# Fitting a minibinder to a DUF2093 protein

The site on this DUF2093 domain-containing protein from Alphaproteobacteria poses a mixed chemical problem. A strand offers backbone hydrogen bonds, aromatic rings and a helix offer surfaces to cover, and charged side chains lie among them. An 83-residue minibinder has to bury the greasy parts without leaving polar groups stranded.

The target sequence is: MLDKLKPFGDGAAQVHYGTPEISILRPGKFVRCAVTGKPIALEDLRYWSVELQEAYVDAAAATARWKQVNARA

The starting binder is: MHEHYEPGEKTAVVRDARTGREFVAGILARSVEALLRDMAALLPNGRHEFDVEIWDAYRGVFLDEEVWVLEIDGDRVVARRVR

Structure prediction before any mutation:
């Protein structure tokens, strides 16, 4: 039970990505870009996917992810 | 945190107008045109049409829906609102 109360990894937050805004589910300093793996400080978090529940470091990363998902469809 | 949003700050939800599928959601820091141009670097040549929902991030309310076309021909990129 104690392990479920810790922040993710090395201080990563757990976030719910919504419209029009995000919500913090577990406290932490950052999330990781789903495409590049780079840490994104919560104050710098500007791009996300509601459907995939993931964050992106920039618009290019978001676009790369979108291409990946839409190539399958 | 949503409480970092200032009055007048906006978020956008961008969808592929053809399929209705989500492209990305995010903070609309400058303009829809700037956002679409940032996206264009990794999109294939051709015409892309997007539905863009604009929200007041501070109040959590819907503001507007815009339709934009992004035309890419190599290094020529045109982003324009059509509705």
């Amino acid at each position: 039970m104690l392990d479920k109360l810790k922040p993710f990894g090395d201080g990563a937050a757990q976030v719910h990505y919504g419209t029009p805004e995000i919500s913090i589910l577990r406290p932490g300093k950052f999330v990781r870009c789903a495409v590049t793996g780079k840490p994104i400080a919560l104050e710098d978090l500007r791009y996300w996917s509601v459907e995939l529940q993931e964050a992106y470091v920039d618009a290019a990363a978001a676009t790369a992810r979108w291409k990946q998902v839409n190539a399958r469809a | 945190m949503h409480e970092h949003y200032e009055p007048g700050e906006k978020t956008a939800v961008v969808r592929d107008a053809r399929t209705g599928r989500e492209f990305v959601a995010g903070i609309l820091a400058r303009s829809v045109e700037a956002l679409l141009r940032d996206m264009a670097a990794l999109l294939p040549n051709g015409r892309h049409e997007f539905d863009v929902e604009i929200w007041d991030a501070y109040r959590g309310v819907f503001l507007d829906e815009e339709v934009w076309v992004l035309e890419i021909d190599g290094d020529r990129v045109v982003a324009r609102r059509v509705r």

All structures and outcomes are computed rather than measured, with changes in binding reflecting how a structure prediction model rates each variant's interface. Substitutions are always in the binder, and target residues are identified as such.

## 1. What do H2R and I27Q do together?

H2, in the binder's opening loop, grazes target E21. I27, on the second strand, forms a backbone hydrogen bond with target R46 and lies against target R46 and W48.

The variant ranks about level with the start, which remains the running best. R2 finds no steady partner. Q27 keeps the backbone bond but loses the packing, and binder V24 leaves target Y56. The isoleucine's packing appears dispensable here.

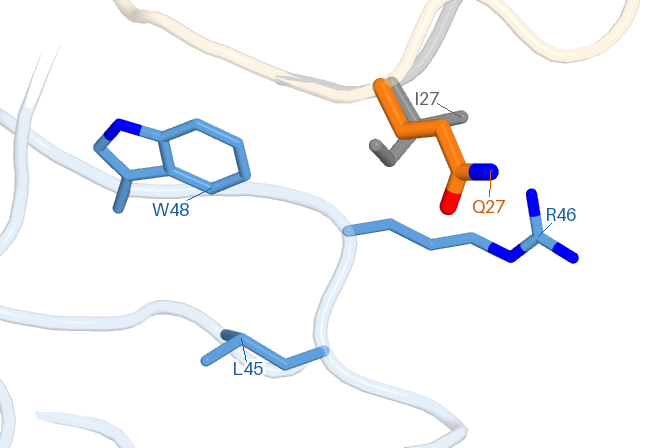
I27Q beside target L45, R46 and W48, with the old side chain in gray, the new one in orange and target residues in blue. Dashes in these pictures mark polar contacts in a single prediction; the text counts only contacts that most of the models share.

## 2. How does D16P affect the first strand?

D16 makes only glancing contact with target W66. With proline in its place, predicted affinity falls sharply, and the substitution is dropped.

The model cannot place this binder with confidence, so there are no new contacts to read. Proline lacks a backbone amide hydrogen and may distort the strand, though losing the carboxylate could also matter.

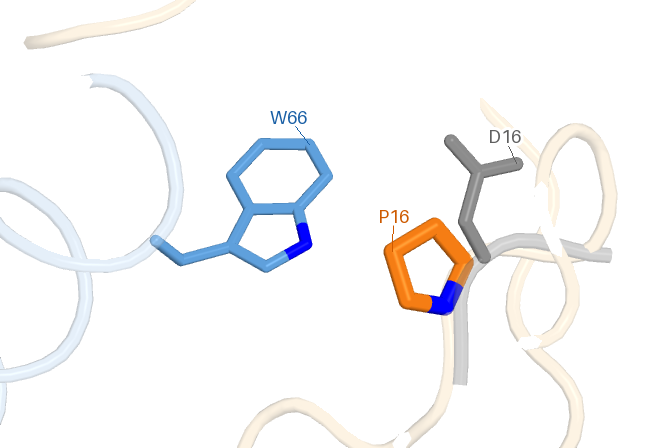
D16P shown with target W66.

## 3. What does G26A's extra methyl group change?

G26, on the second strand, only skims target R46, Y47 and W48. The alanine variant ranks far better and becomes the running best.

A26 rests against target Y47. Elsewhere, binder E9 gains a salt bridge to target R46, while binder V24 loses contact with target Y47 and Y56. The methyl group probably fills a small gap beside the ring, and replacing flexible glycine may also steady the strand that pairs with the target.

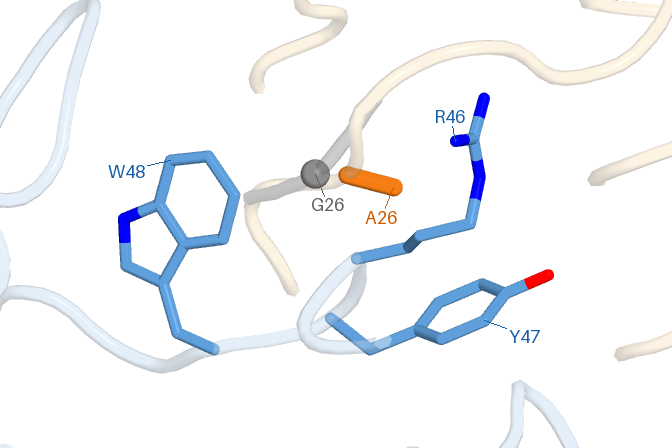
G26A alongside target R46, Y47 and W48.

## 4. How does L43Y sit against the target helix?

L43, in the loop after the binder's helix, touches target T63 and W66. Tyrosine brings a large fall in predicted affinity, so leucine stays.

Y43 reaches the same residues. The backbone of binder M39 gains a hydrogen bond to target T63, which binder F23 no longer touches. These shifts do not clearly explain the drop, but a longer, rigid, polar-tipped side chain may fit poorly here.

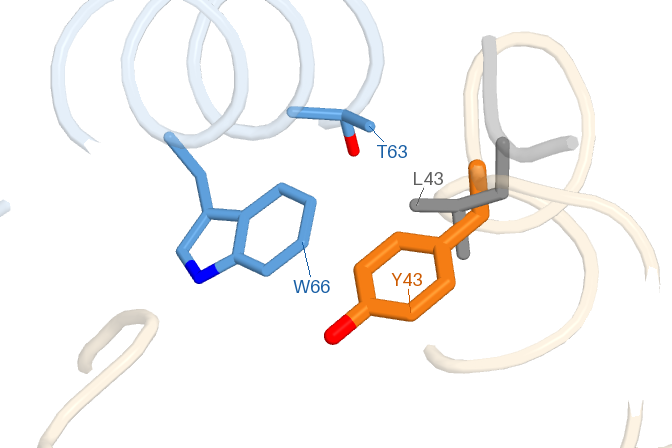
L43Y next to target T63 and W66.

## 5. What follows from D16E and I27V?

In the running best, D16 leans on target W66, while I27 bonds to the backbone of target R46 and covers target R46 and W48. The ranking hardly moves, and neither substitution is kept.

E16 and V27 preserve all those contacts. That seems reasonable for conservative changes: one keeps the negative charge, and the other keeps a branched hydrocarbon suited to a strand.

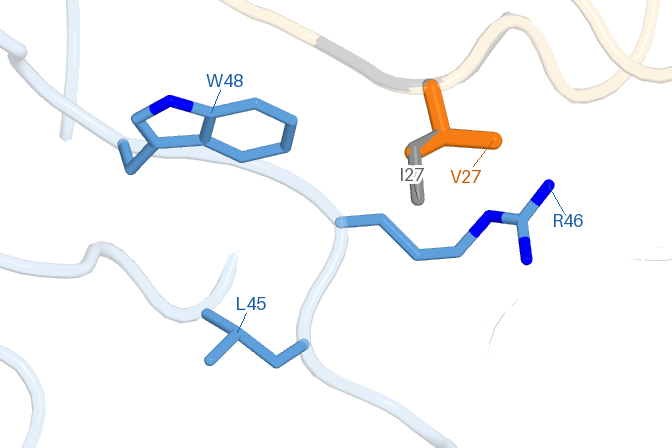
I27V with target L45, R46 and W48.

## 6. Where do H4R and V13I leave the design?

Loop residue H4 lies against target I22 and I24, and V13 on the first strand just reaches target T19. Predicted affinity is essentially unchanged, so the running best stands.

I13 makes fuller contact with target T19. R4 only brushes the two isoleucines, and binder Y5 loses a hydrogen bond to the backbone of target I22. Small gains and losses may cancel, or none may matter much.

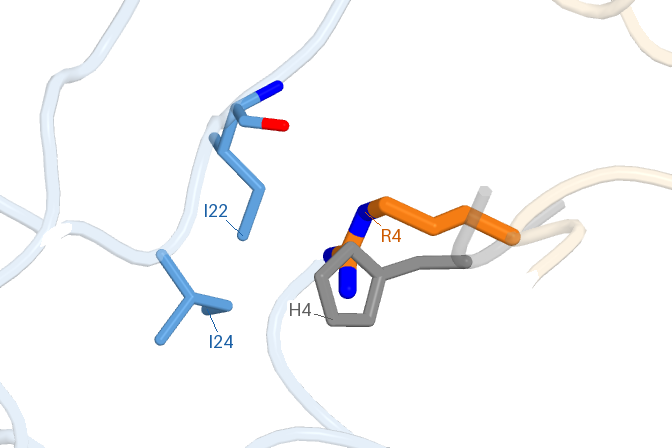
H4R near target I22 and I24.

## 7. What happens with D16L and I27E?

This pair removes an acid that touches target W66 and puts one in place of the isoleucine touching target R46 and W48. It ranks far worse and is set aside.

L16 still meets target W66. E27 keeps its backbone bond and packing with target R46, but forms no salt bridge and loses target W48. Binder E9 loses its bridge to target R46, and binder R21 its hydrogen bond to target N70, although binder V13 and V24 gain contact with target T19 and Y47, respectively. The disrupted polar links could explain the fall, but neither substitution can be blamed alone.

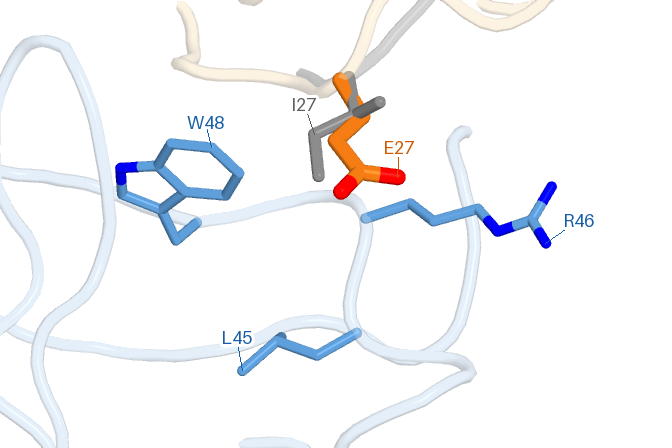
I27E beside target L45, R46 and W48.

## 8. How does the interface respond to D16V and V24W?

D16 sits against target W66, and V24, on the second strand, against A62 in the target helix. Predicted affinity falls steeply, and both original residues stay.

V16 retains its contact, and W24 reaches target Y47 as well as A62. However, binder R21 again loses target N70, and binder L43 comes away from target W66. The bulky indole may wedge the surfaces apart. Alternatively, D16 may help position R21, since both hydrophobic replacements coincide with the same lost bond.

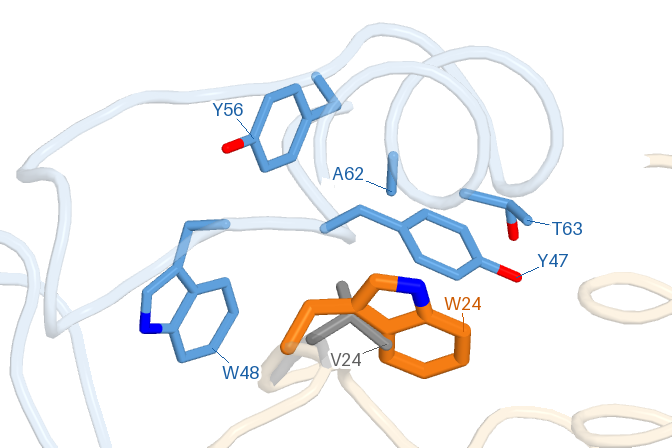
V24W among target Y47, W48, Y56, A62 and T63.

## 9. What does W55T mean for the target loop?

W55, on the third strand, covers target loop residues T19 and P20. The threonine variant ranks far worse, so tryptophan is retained.

T55 touches target P20 and hydrogen bonds to its backbone, but no longer covers target T19. Binder Y5 and V24 pick up contacts with target I22 and Y47, respectively. The broad ring apparently offers more than these additions can replace.

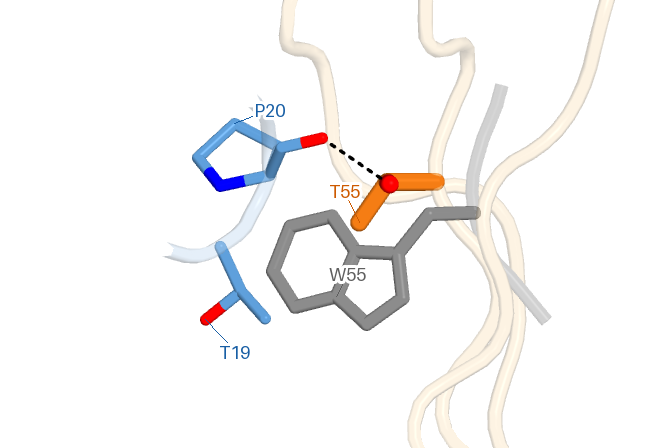
W55T with target T19 and P20.

## 10. What comes of M1Q and H4S?

At the start of the binder chain, M1 has no lasting target contact, while H4 rests on target I22 and I24. Predicted affinity rises, and this pair joins the running best.

Neither Q1 nor S4 holds a steady contact, and the salt bridge from binder E9 to target R46 disappears. The contacts do not explain the gain, and the two substitutions cannot be separated.

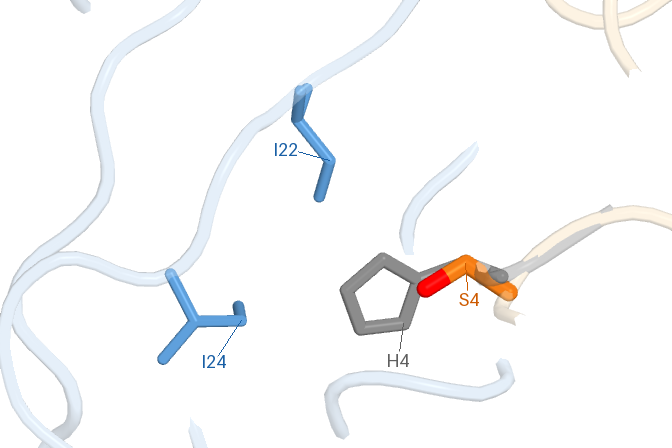
H4S shown with target I22 and I24.

## 11. How do F23V and L42E play out along the helix?

F23, on the second strand, touches target T63 and W66. L42, in the binder's helix, meets target A60, T63 and A64, and its backbone hydrogen bonds to target K67. The variant ranks better, and both substitutions carry forward.

V23 keeps only the contact with target W66. E42 preserves the leucine's interactions and adds a salt bridge to target K67. Binder E9 regains its bridge to target R46, and binder V24 settles against target Y47. Charge pairing may help, as may a smaller residue on the strand, but this round isolates neither.

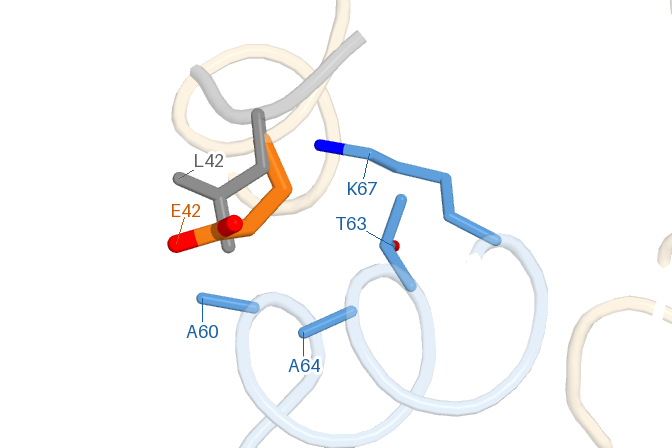
L42E beside target A60, T63, A64 and K67.

## 12. What is the effect of Q1Y and L43N?

Q1 now grazes target E21, and L43 rests against target T63. A large fall in predicted affinity leaves the running best as it is.

Y1 has no stable partner, N43 only skims target T63, W66 and K67, and binder E42 loses its salt bridge. Given round 4, losing leucine's hydrophobic fit is the likelier cause, although Q1Y may contribute.

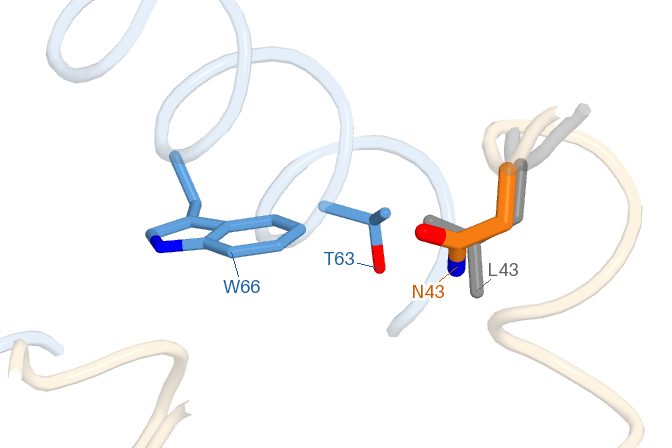
L43N near target T63 and W66.

## 13. Where do E42A and A57M rank?

E42 contacts target A60, T63 and A64 and pairs with target K67. Loop residue A57 lightly touches target P20 and E21. The variant roughly ties with the running best and is not adopted.

A42 keeps the packing and backbone hydrogen bond without the salt bridge, while M57 lies against target E21. Either the bridge is worth little or methionine compensates, which cautions against crediting round 11 to charge alone.

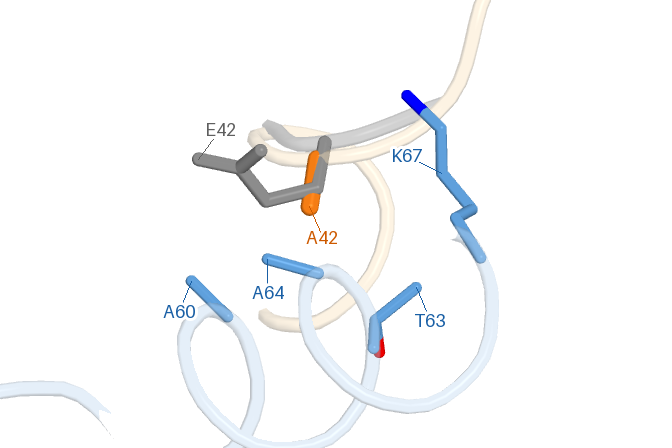
E42A with target A60, T63, A64 and K67.

## 14. What about the neighboring pair E42I and L43H?

E42 holds target K67 through both backbone and side chain and touches target A60, T63 and A64. L43 adjoins target T63. Replacing both ranks far worse, and the pair is discarded.

I42 keeps target T63 and A64 but loses A60 and both links to K67. H43 touches target W66 instead of T63. Isoleucine's branching near the backbone may disturb the helix, and histidine may be another poor stand-in for leucine.

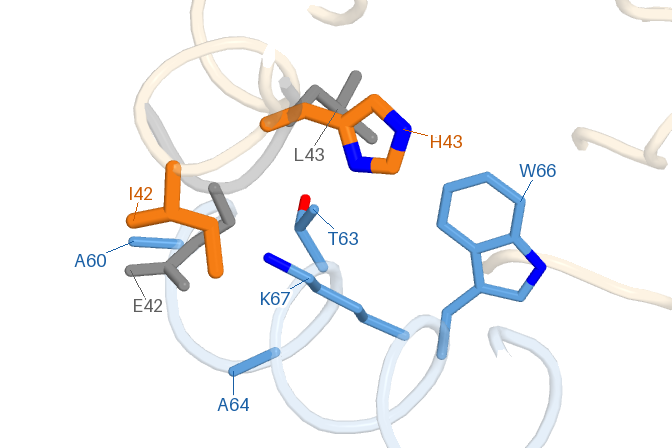
E42I and L43H among target A60, T63, A64, W66 and K67.

## 15. What changes when R21M removes a charge?

Loop residue R21 forms a salt bridge with target E51 and a hydrogen bond with target N70. Predicted affinity holds about steady, and the running best keeps arginine.

M21 simply lies against target N70. The lost polar bonds may bring little net benefit, as is common where water competes for the same groups.

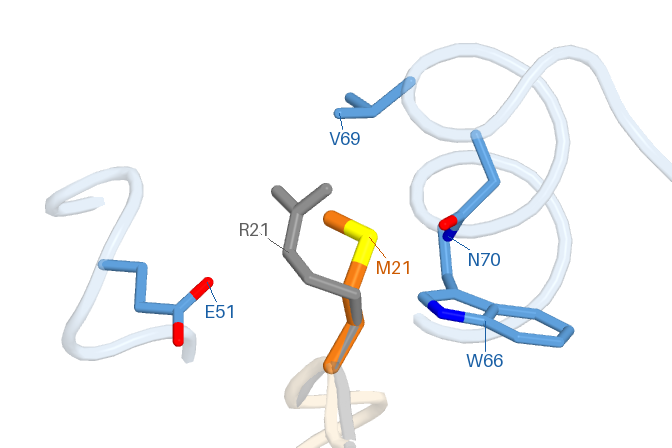
R21M beside target E51, W66, V69 and N70.

## 16. How do E3I and E66Q fare?

E3, in the opening loop, brushes target I22, while E66 on the fourth strand has no regular target contact. The ranking is much the same, so neither is carried forward.

I3 makes a backbone hydrogen bond with target I22 and nestles against the target's I22, I24 and L42. Binder Q1 adds a backbone bond to target I24. The extra contacts bring no evident gain, perhaps because ordering a flexible chain end has its own cost.

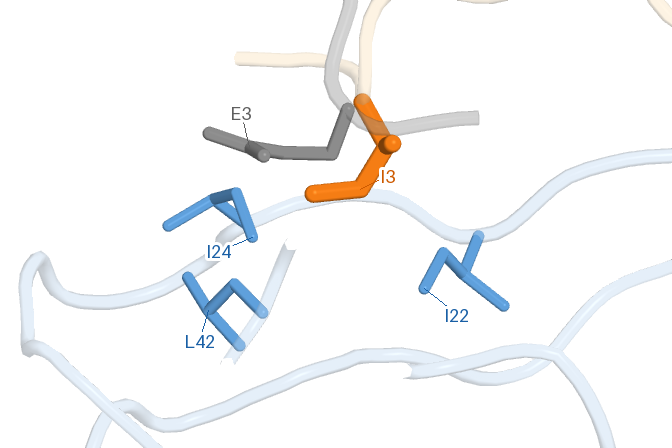
E3I with target I22, I24 and L42.

## What this target wants from a binder

The best design overall comes from round 11. It carries M1Q, H4S, F23V, G26A and L42E, ranks far better than the start, and has a confidently predicted interface.

Its sequence is: QHESYEPGEKTAVVRDARTGREVVAAILARSVEALLRDMAAELPNGRHEFDVEIWDAYRGVFLDEEVWVLEIDGDRVVARRVR

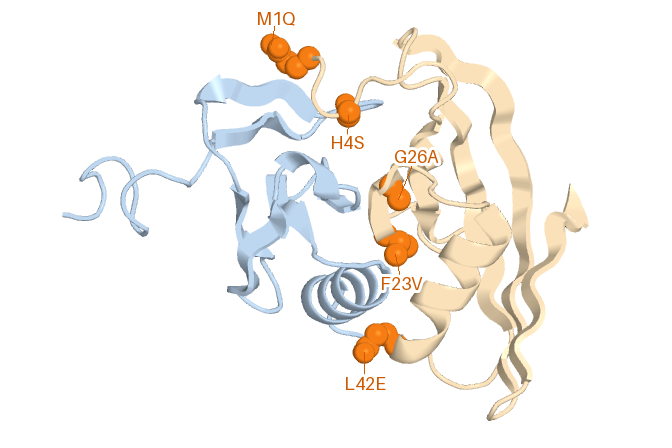
The whole final complex, with the target in pale blue, the binder in pale orange and side chains that differ from the start as orange spheres.

The predictions favor a binder strand that pairs with the target's backbone, through binder A25 to target W48 and binder I27 to target R46. Between them, alanine at position 26 is much preferred to glycine against target Y47. Around this core, they favor a broad ring at binder position 55 over target T19 and P20, leucine at 43 against target T63, and probably an acid at 16 beside target W66. Binder T11, E22 and L35 also contact the target but go untested.

Other binder positions look more forgiving: 21 accepts methionine, and in paired substitutions 27 accepts valine or glutamine and 42 accepts alanine. Valine at 23 with glutamate at 42 is favored as a pair, as is glutamine at 1 with serine at 4.

The predictions argue most directly against proline at 16, tyrosine at 43 and threonine at 55. With less certainty, because the substitutions come in pairs, they disfavor hydrophobic residues at 16, tryptophan at 24, glutamate at 27, isoleucine at 42 and polar residues at 43. Overall, they appear to reward a close fit around the paired strand and the helix more than added contacts at the edges.